Nanobody substitutions against an HNH endonuclease

The target is an HNH endonuclease from Alphaproteobacteria.

Target sequence: MEYTTEVLDRAAGDLMTASLGNYVTVTEYGATKGVGPRQTRAILSHLGLLHEELEASKSGRSRVARRRITLDAVKAGLGKRLYPGKPGSYPFDVLSPEGQAWVDQRWDEAAKSIKAKIVANPMSMQAKADLDRFKASRGSEVSTQMEVCFLCDHFPDLPQVDICRITGASPRMVSLYVNTRADQIRAWKAWRAKPLPMTNASAFGQTSSTP

Starting nanobody, numbered sequentially along the chain: EVQLVESGGGLVQPGGSLRLSCAASGFSLSNPYSIHWVRRAPGKGEELVARINPKFGVTYYADSVKGRFTISADISKNTAYLQMNSLRVEDTAVYYCARLNVEDRGYEYYEYYDHWGQGTLVTVSS

Predicted starting complex, target first:
């Protein structure tokens, strides 16, 4: 997809418009590699092009972690942050032709490096295999939170860095979901330890929770 | 204080060569800043000629100069260079080196040149 951009003129404040060739979104780039958006962002983050940021949620009521193109990558001409400026639109990141070429040269090695770290640890390798079977058995898309909860429940000693590698989720989101799950388990254990009379309203906090 | 100083301009015949230098001070070219060469010909606006980011090993050339111009950097001298070969009359311009910066405006990054050199004149005589 072809994009144009504006660059502030020397000291005068004027804008220069230039055709920059065929820019692609991060998602479009990943599609050319046969890889979904989450894993694409994980690989680009591994390469140092994206970093995790807190942004306002769609509702504006909360903050969400998103992996966005870094200042350094933009300064280097590898890509841009674009904002359509229309109601209901969100900012997105694009890779320049130079950025695409830079990633093309490094993509296979980065993807292999992440995979090699998973298989080098028998627990991580088993966790990946078990998660894939779980996802295949569901018949519907499994959320990032569900993936992290599955790994916490079945592999409690699995380091968070390996959860990131396995799920493709960012470190902040993994930490959030791991801590949320740990709090849920502690609350559930504390509830079960109480010698209290049970009533019909005693069903909360039993087995699972939703976000 | 960040400064950029161009040198190496002059008068040259068509087909000739010149090498421009952009000596940087107040920051290191090993930082993630890109150095751009921008030219301004009489009666025309500014044209991006070439850019380099030494940290990422990335260069760019405008179509008008591709194959004739080569941008490079020497980190130990903190200097960027523009080697201009096969010069044409239409390459006559004042050549500036500039540092690209980016302002974080929340949802988007705004690109601008935060420092410019004084420029060096290149004249290609017919």
């Amino acid at each position: 997809m072809e994009y144009t951009t504006e660059v502030l003129d020397r000291a005068a404040g004027d804008l220069m418009t230039a055709s920059l060739g065929n820019y692609v979104t991060v998602t479009e780039y990943g599609a050319t590699k046969g890889v979904g958006p989450r894993q694409t962002r994980a690989i680009l983050s591994h390469l140092g092009l994206l970093h995790e940021e807190l942004e306002a949620s769609k509702s504006g009521r909360s903050r969400v972690a998103r992996r966005r193109i870094t200042l350094d990558a933009v300064k280097a001409g590898l890509g841009k942050r674009l904002y359509p400026g229309k109601p209901g639109s969100y900012p997105f990141d694009v890779l320049s032709p130079e950025g695409q070429a830079w990633v093309d040269q490094r993509w296979d090695e980065a993807a292999k490096s992440i995979k090699a770290k998973i298989v080098a640890n028998p627990m991580s390798m088993q966790a990946k295999a078990d998660l894939d079977r779980f996802k295949a058995s569901r018949g519907s898309e499994v959320s990032t939170q569900m993936e992290v909860c599955f790994l916490c429940d079945h592999f409690p000693d699995l380091p968070q860095v390996d959860i990131c590698r396995i799920t493709g989720a960012s470190p902040r989101m993994v930490s959030l979901y791991v801590n949320t799950r740990a709090d849920q388990i502690r609350a559930w254990k504390a509830w079960r330890a109480k010698p209290l009379p049970m009533t019909n309203a005693s069903a909360f906090g039993q087995t699972s929770s939703t976000p | 204080e960040v400064q950029l100083v161009e040198s190496g301009g002059g008068l040259v015949q068509p087909g000739g060569s010149l090498r421009l230098s952009c000596a940087a001070s107040g920051f290191s070219l090993s930082n993630p800043y890109s150095i751009h060469w921008v030219r301004r010909a009489p009666g025309k606006g500014e044209e991006l000629v070439a850019r380099i980011n030494p940290k990422f090993g990335v260069t760019y050339y405008a179509d008008s100069v591709k194959g004739r111009f080569t941008i490079s950097a020497d980190i130990s001298k903190n200097t960027a260079y523009l080697q201009m070969n096969s010069l044409r009359v239409e390459d006559t311009a004042v050549y500036y080196c500039a540092r690209l910066n980016v302002e974080d405006r929340g949802y988007e990054y705004y690109e601008y040149y935060d420092h410019w050199g004084q420029g060096t004149l290149v004249t290609v005589s017919s």

Every structure and binding effect described here is a computational prediction, not a measurement.

1. Q: The binder's N53, in CDR2, rests against the target's A76. Does the substitution N to V at position 53 tend to improve or spoil predicted binding? A: It tends to spoil it, so the starting design remains the running best. No reliable binding pose emerges. Valine branches close to the backbone and may fit this spot less well than polar asparagine.

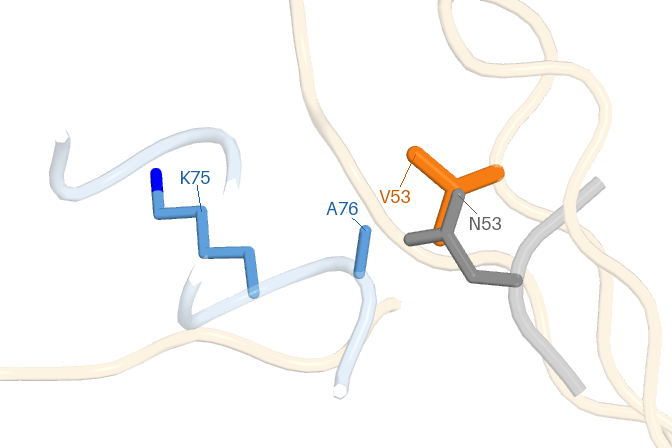
N to V at position 53 near the target's K75 and A76, with the old side chain gray, the new one orange and target residues blue. Throughout, dashed lines are the polar contacts of just the one model drawn; the description keeps to bonds found in a majority of the models.

2. Q: The binder's Y109, in CDR3, hydrogen-bonds to the target's E53 and R81 and lies against I69, L71, V74 and R81. Is Y to W at position 109 predicted to improve on the running best? A: No, they are roughly equal, and tyrosine stays. The pose shifts: tryptophan keeps those packing partners, adds T70 and Y83, and hydrogen-bonds to Y83 instead, while the binder's E111 leaves the target's V74. Gains and losses plausibly cancel.

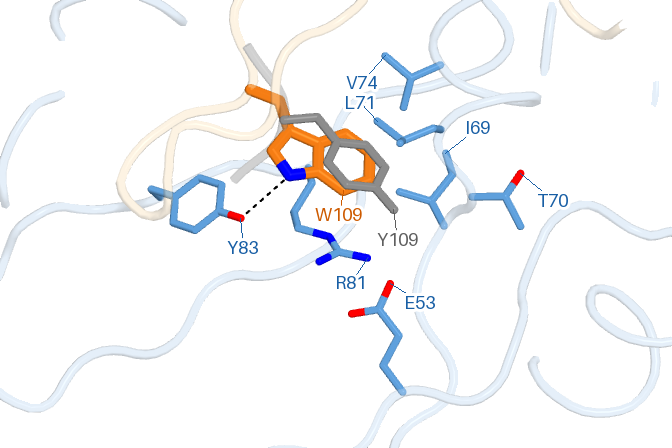
Y to W at position 109, with the target's E53, I69, L71, V74, R81 and Y83.

3. Q: Consider the same tyrosine, with its hydrogen bonds and hydrophobic neighbors. Does Y to D at position 109 make a weaker or stronger partner for the target? A: Far weaker, the prediction suggests, and it is set aside. The binder has no convincing placement. A short, charged aspartate probably cannot replace a ring covering the target's I69, L71 and V74.

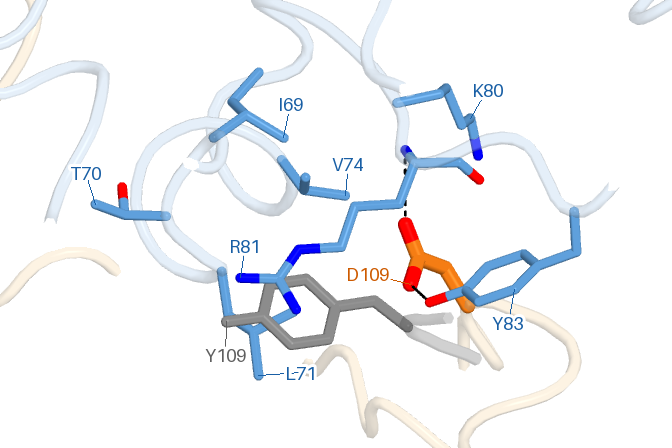
Y to D at position 109, with the target's I69, L71, V74 and R81.

4. Q: The binder's E111, in CDR3, touches the target's V74 and forms a salt bridge with K80. Is E to D at position 111 expected to help or harm binding? A: To harm it, so glutamate stays. The modelled complex is uncertain. Aspartate keeps the charge but is one carbon shorter, which suggests that reach matters here.

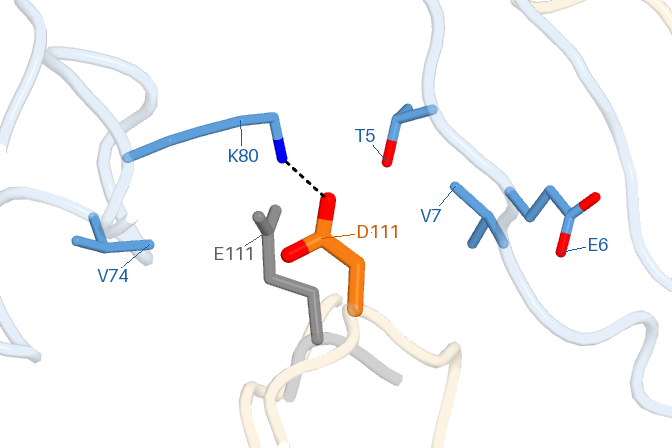
E to D at position 111, with the target's V74 and K80.

5. Q: The binder's V102, in CDR3, nestles against L71, V74 and K75 on a target helix. Would you predict V to L at position 102 to be an improvement? A: No, it is computed to be a step backward, and valine stays. There is no dependable pose to inspect. Both residues are hydrophobic, so leucine's extra length or different shape may be the difficulty.

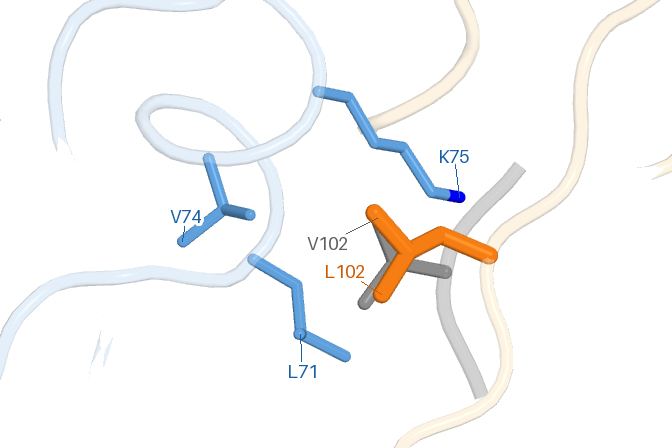
V to L at position 102, with the target's L71, V74 and K75.

6. Q: The binder's N53 touches the target's A76, its L100 touches K75, and its Y109 lies on the patch around I69 and R81. Is a variant combining N to F at position 53, L to N at position 100 and Y to H at position 109 a weaker or stronger partner? A: Much weaker, by prediction, and none of these is kept. No trustworthy pose results. Crowding at 53 or lost hydrophobic contact at 100 and 109 could contribute, but their effects cannot be separated.

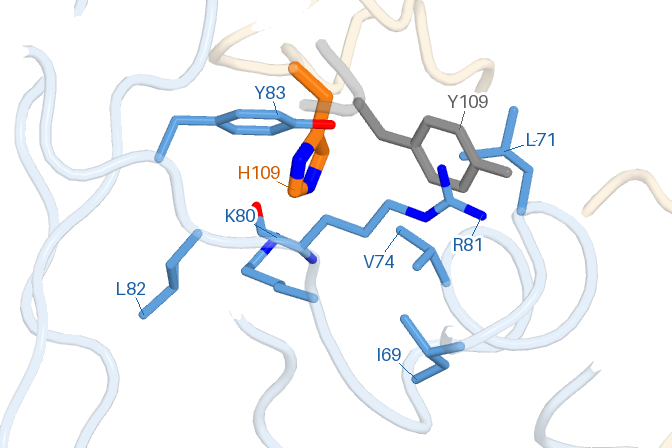
Y to H at position 109, with the target's I69, L71, V74 and R81.

7. Q: The binder's R51, in CDR2, forms a salt bridge with the target's E98. Does R to K at position 51 tend to improve or spoil modelled binding? A: It seems to do neither, so arginine stays. Lysine finds no lasting partner. The binder's Y60 loses the target's E98, V102 loses V74, and Y109 loses its bond to E53. In return, the binder's F56, D104 and Y109 gain the target's A73, Y83 and K80, respectively. The salt bridge may be dispensable, or these gains may cover its loss.

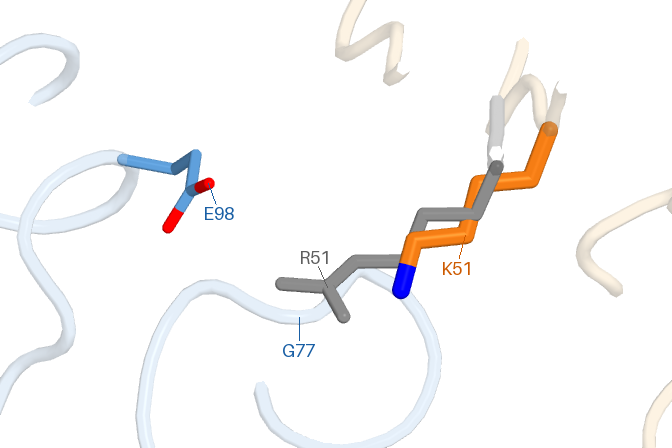
R to K at position 51, with the target's G77 and E98.

8. Q: The binder's Y107, in CDR3, leans on the target's P91. Is Y to G at position 107 predicted to improve on the running best? A: Yes, and this variant becomes the running best. The glycine backbone hydrogen-bonds to the target's R81 and Y83. The binder's Y109 trades its bond to the target's E53 for one to the L71 backbone, and the binder's Y110 leaves the target's L8. Small, flexible glycine probably lets the loop settle against the target strand.

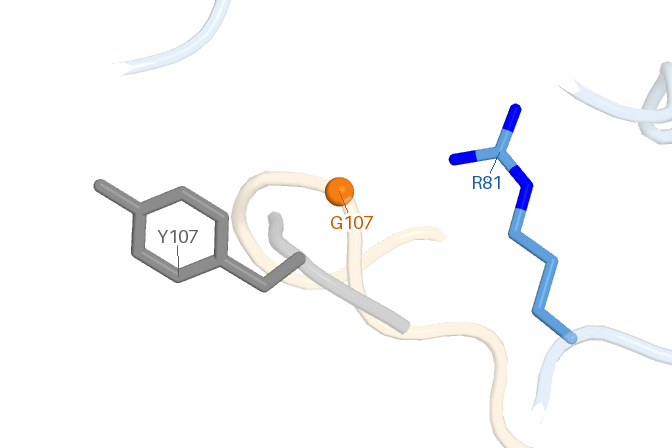
Y to G at position 107 near the target's R81, with the old binder laid onto the new pose.

9. Q: The binder's R51 and E111 pair with the target's E98 and K80, while its V102 meets L71, V74 and K75. Do R to L at position 51, V to Q at position 102 and E to V at position 111 together make a weaker or stronger partner? A: A far weaker one is predicted, and the running best stands. The binder cannot be placed with confidence. Removing the charge pairs while putting a polar group on a hydrophobic surface is a likely cause, though no single substitution can be blamed.

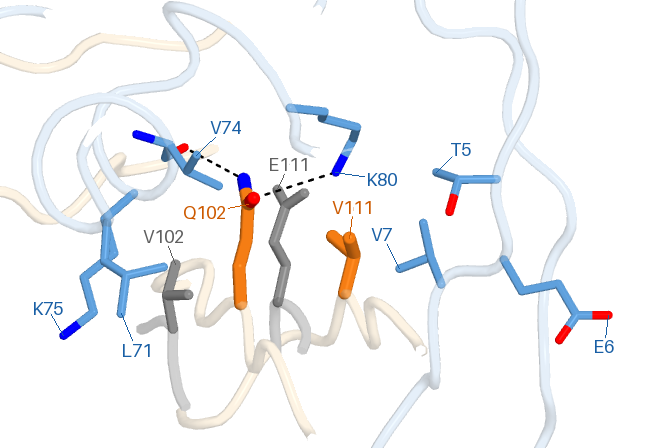
E to V at position 111 and V to Q at position 102, with the target's L71, V74, K75 and K80.

10. Q: The binder's V58, in CDR2, sits against the target's L78, E98 and W102. Does V to N at position 58 tend to improve or spoil computed binding? A: It spoils it badly, so valine stays. No clear pose is found. Asparagine is similar in size, but its amide would presumably give up water for little return beside leucine and tryptophan.

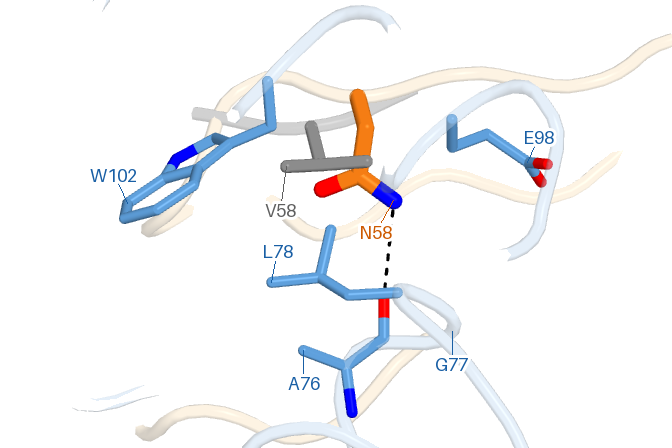
V to N at position 58, with the target's L78, E98 and W102.

11. Q: The binder's E108, in CDR3, lies against the target's Y83. Is E to R at position 108 expected to outdo the running best? A: Yes, and it is carried forward alongside G107. Arginine also lies against Y83. The binder's Y109 gains a hydrogen bond to the target's I69 backbone, and its D104 meets L71 while nearing the like-charged E53. G107 loses its bond to Y83. Arginine may suit the aromatic ring better than glutamate does, or the benefit may come from the loop's adjustment.

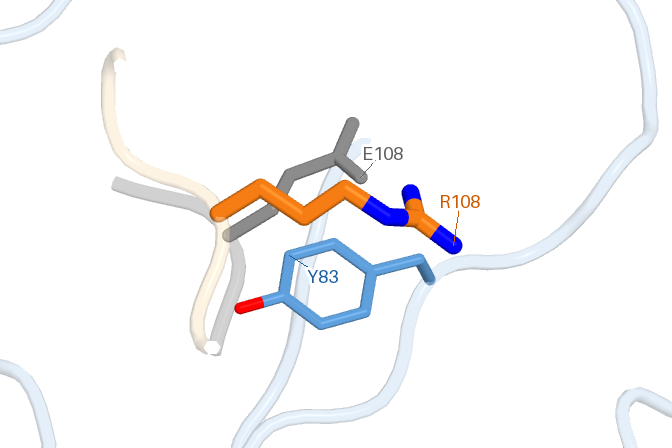
E to R at position 108, with the target's Y83.

12. Q: The binder's Y113, in CDR3, touches the target's V7 in the starting design but has no consistent partner in the running best. Does Y to F at position 113 make a weaker or stronger binder? A: Apparently neither, in the prediction, and tyrosine stays. Phenylalanine only grazes the target's R10, suggesting that the hydroxyl contributes little.

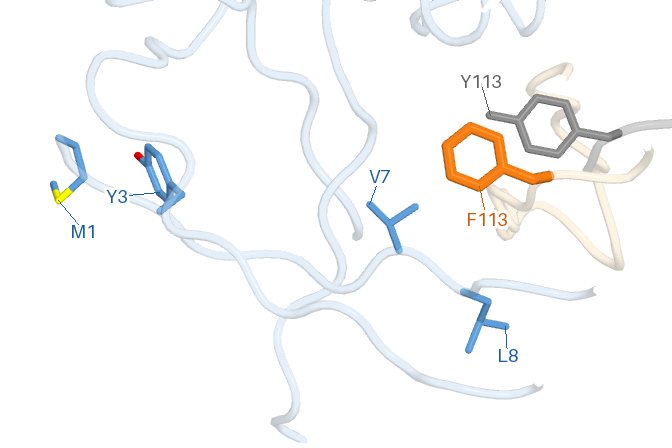
Y to F at position 113, with the target's M1, Y3, V7 and L8.

13. Q: The binder's R108 rests on the target's Y83. Is R to K at position 108 predicted to be an improvement? A: No, it is about level, and arginine stays. Lysine keeps the Y83 contact. The binder's G107 regains its bond to Y83 and its Y112 meets the target's L8, while Y109 loses its bond to the L71 backbone. Arginine's particular head group seems unnecessary.

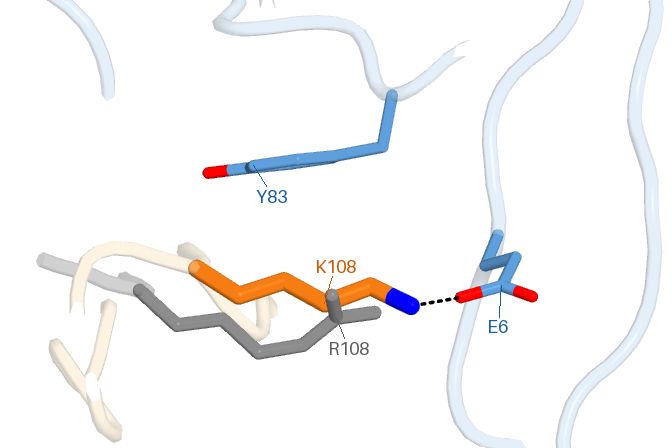
R to K at position 108, with the target's E6 and Y83.

14. Q: The binder's N31 in CDR1, P54 in CDR2 and Y113 in CDR3 all lack persistent target contacts. Do N to S at position 31, P to A at position 54 and Y to D at position 113 together improve or spoil predicted binding? A: They improve it, and all join the running best. The new residues make no persistent contacts either, and the binder's R51 loses its salt bridge to the target's E98. The contacts do not explain the gain, and no substitution can be credited alone.

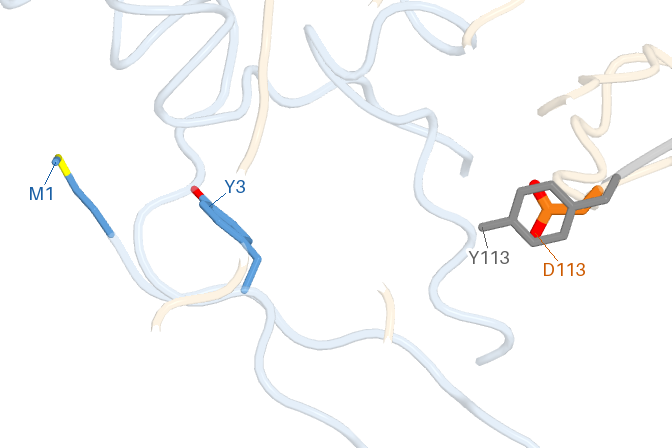
Y to D at position 113, with the target's M1 and Y3.

15. Q: The binder's R108 still lies on the target's Y83. Is the variant with R to L at position 108 a weaker or stronger partner? A: Neither, as modelled, so arginine is retained. Leucine touches Y83 too. Since arginine, lysine and leucine fare alike, the advantage over glutamate may lie in removing a negative charge while preserving contact with the ring.

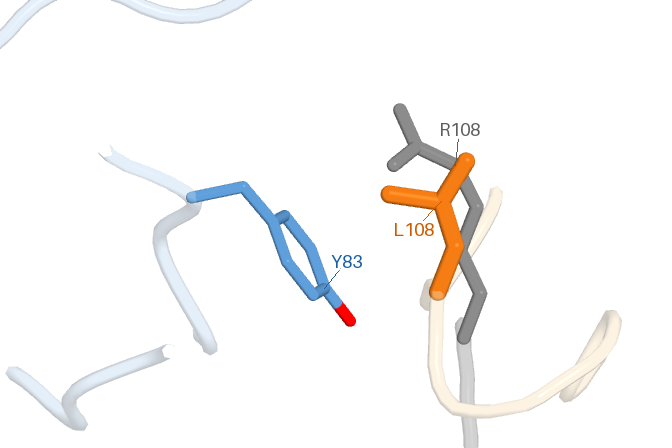
R to L at position 108, with the target's Y83.

16. Q: The binder's R51 now only brushes the target's K75, A76 and G77. Its Y109 hydrogen-bonds to E53, I69, R81 and Y83 while covering the hydrophobic patch, and its E111 meets V74 and K80. Are R to K at position 51, Y to K at position 109 and E to H at position 111 together expected to improve or spoil binding? A: To spoil it severely, and none is kept. No credible pose remains. Lysine at 51 is tolerated alone in variant 7, so suspicion falls on losing the ring at 109 and the acid at 111, though neither is isolated here.

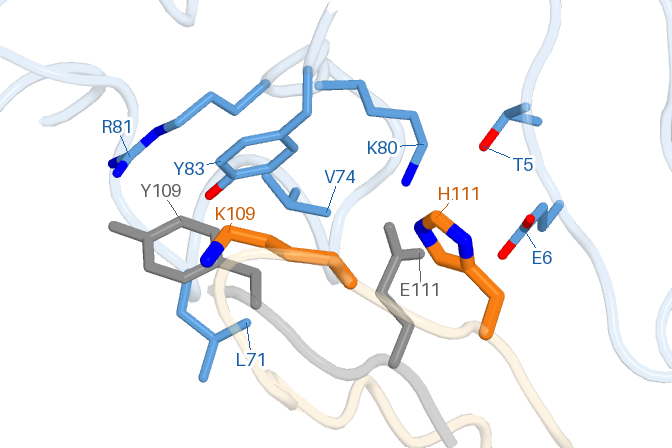
Y to K at position 109 and E to H at position 111, with the target's L71, V74, K80, R81 and Y83.

The best design overall is variant 14, which differs from the start by carrying S31, A54, G107, R108 and D113. It is predicted to bind far better than the start, with moderate confidence in the modelled interface.

Final sequence: EVQLVESGGGLVQPGGSLRLSCAASGFSLSSPYSIHWVRRAPGKGEELVARINAKFGVTYYADSVKGRFTISADISKNTAYLQMNSLRVEDTAVYYCARLNVEDRGGRYYEYDDHWGQGTLVTVSS

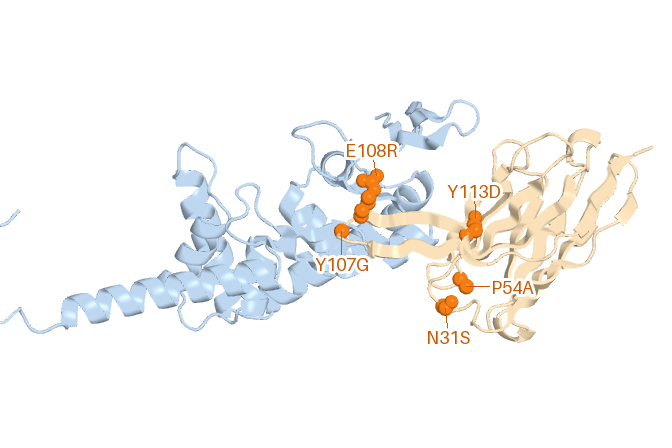
The whole final complex, with the target pale blue, the binder pale orange and side chains that differ from the start as orange spheres.

What does this target want from a binder? The predictions favor a large aromatic residue at binder position 109, covering the target's I69, L71, V74 and R81. They favor compact valine at 102 against the target helix, and glutamate at 111, long enough to reach the target's K80. Glycine suits position 107, where the backbone bonds to the target's R81. At 108, arginine, lysine and leucine serve about equally against the target's Y83.

In CDR2, the predictions favor asparagine at 53 beside the target's A76 and hydrophobic valine at 58 against L78 and W102. The binder's F56 shares that surface, its K55 pairs with the target's D72, and its Y33, S34 and L100 meet K75, although none of these is varied alone. The salt bridge from binder position 51 appears optional.

The predictions argue against aspartate at 109, a shorter acid at 111, leucine at 102, valine at 53, a polar amide at 58, and a return to tyrosine at 107 or glutamate at 108.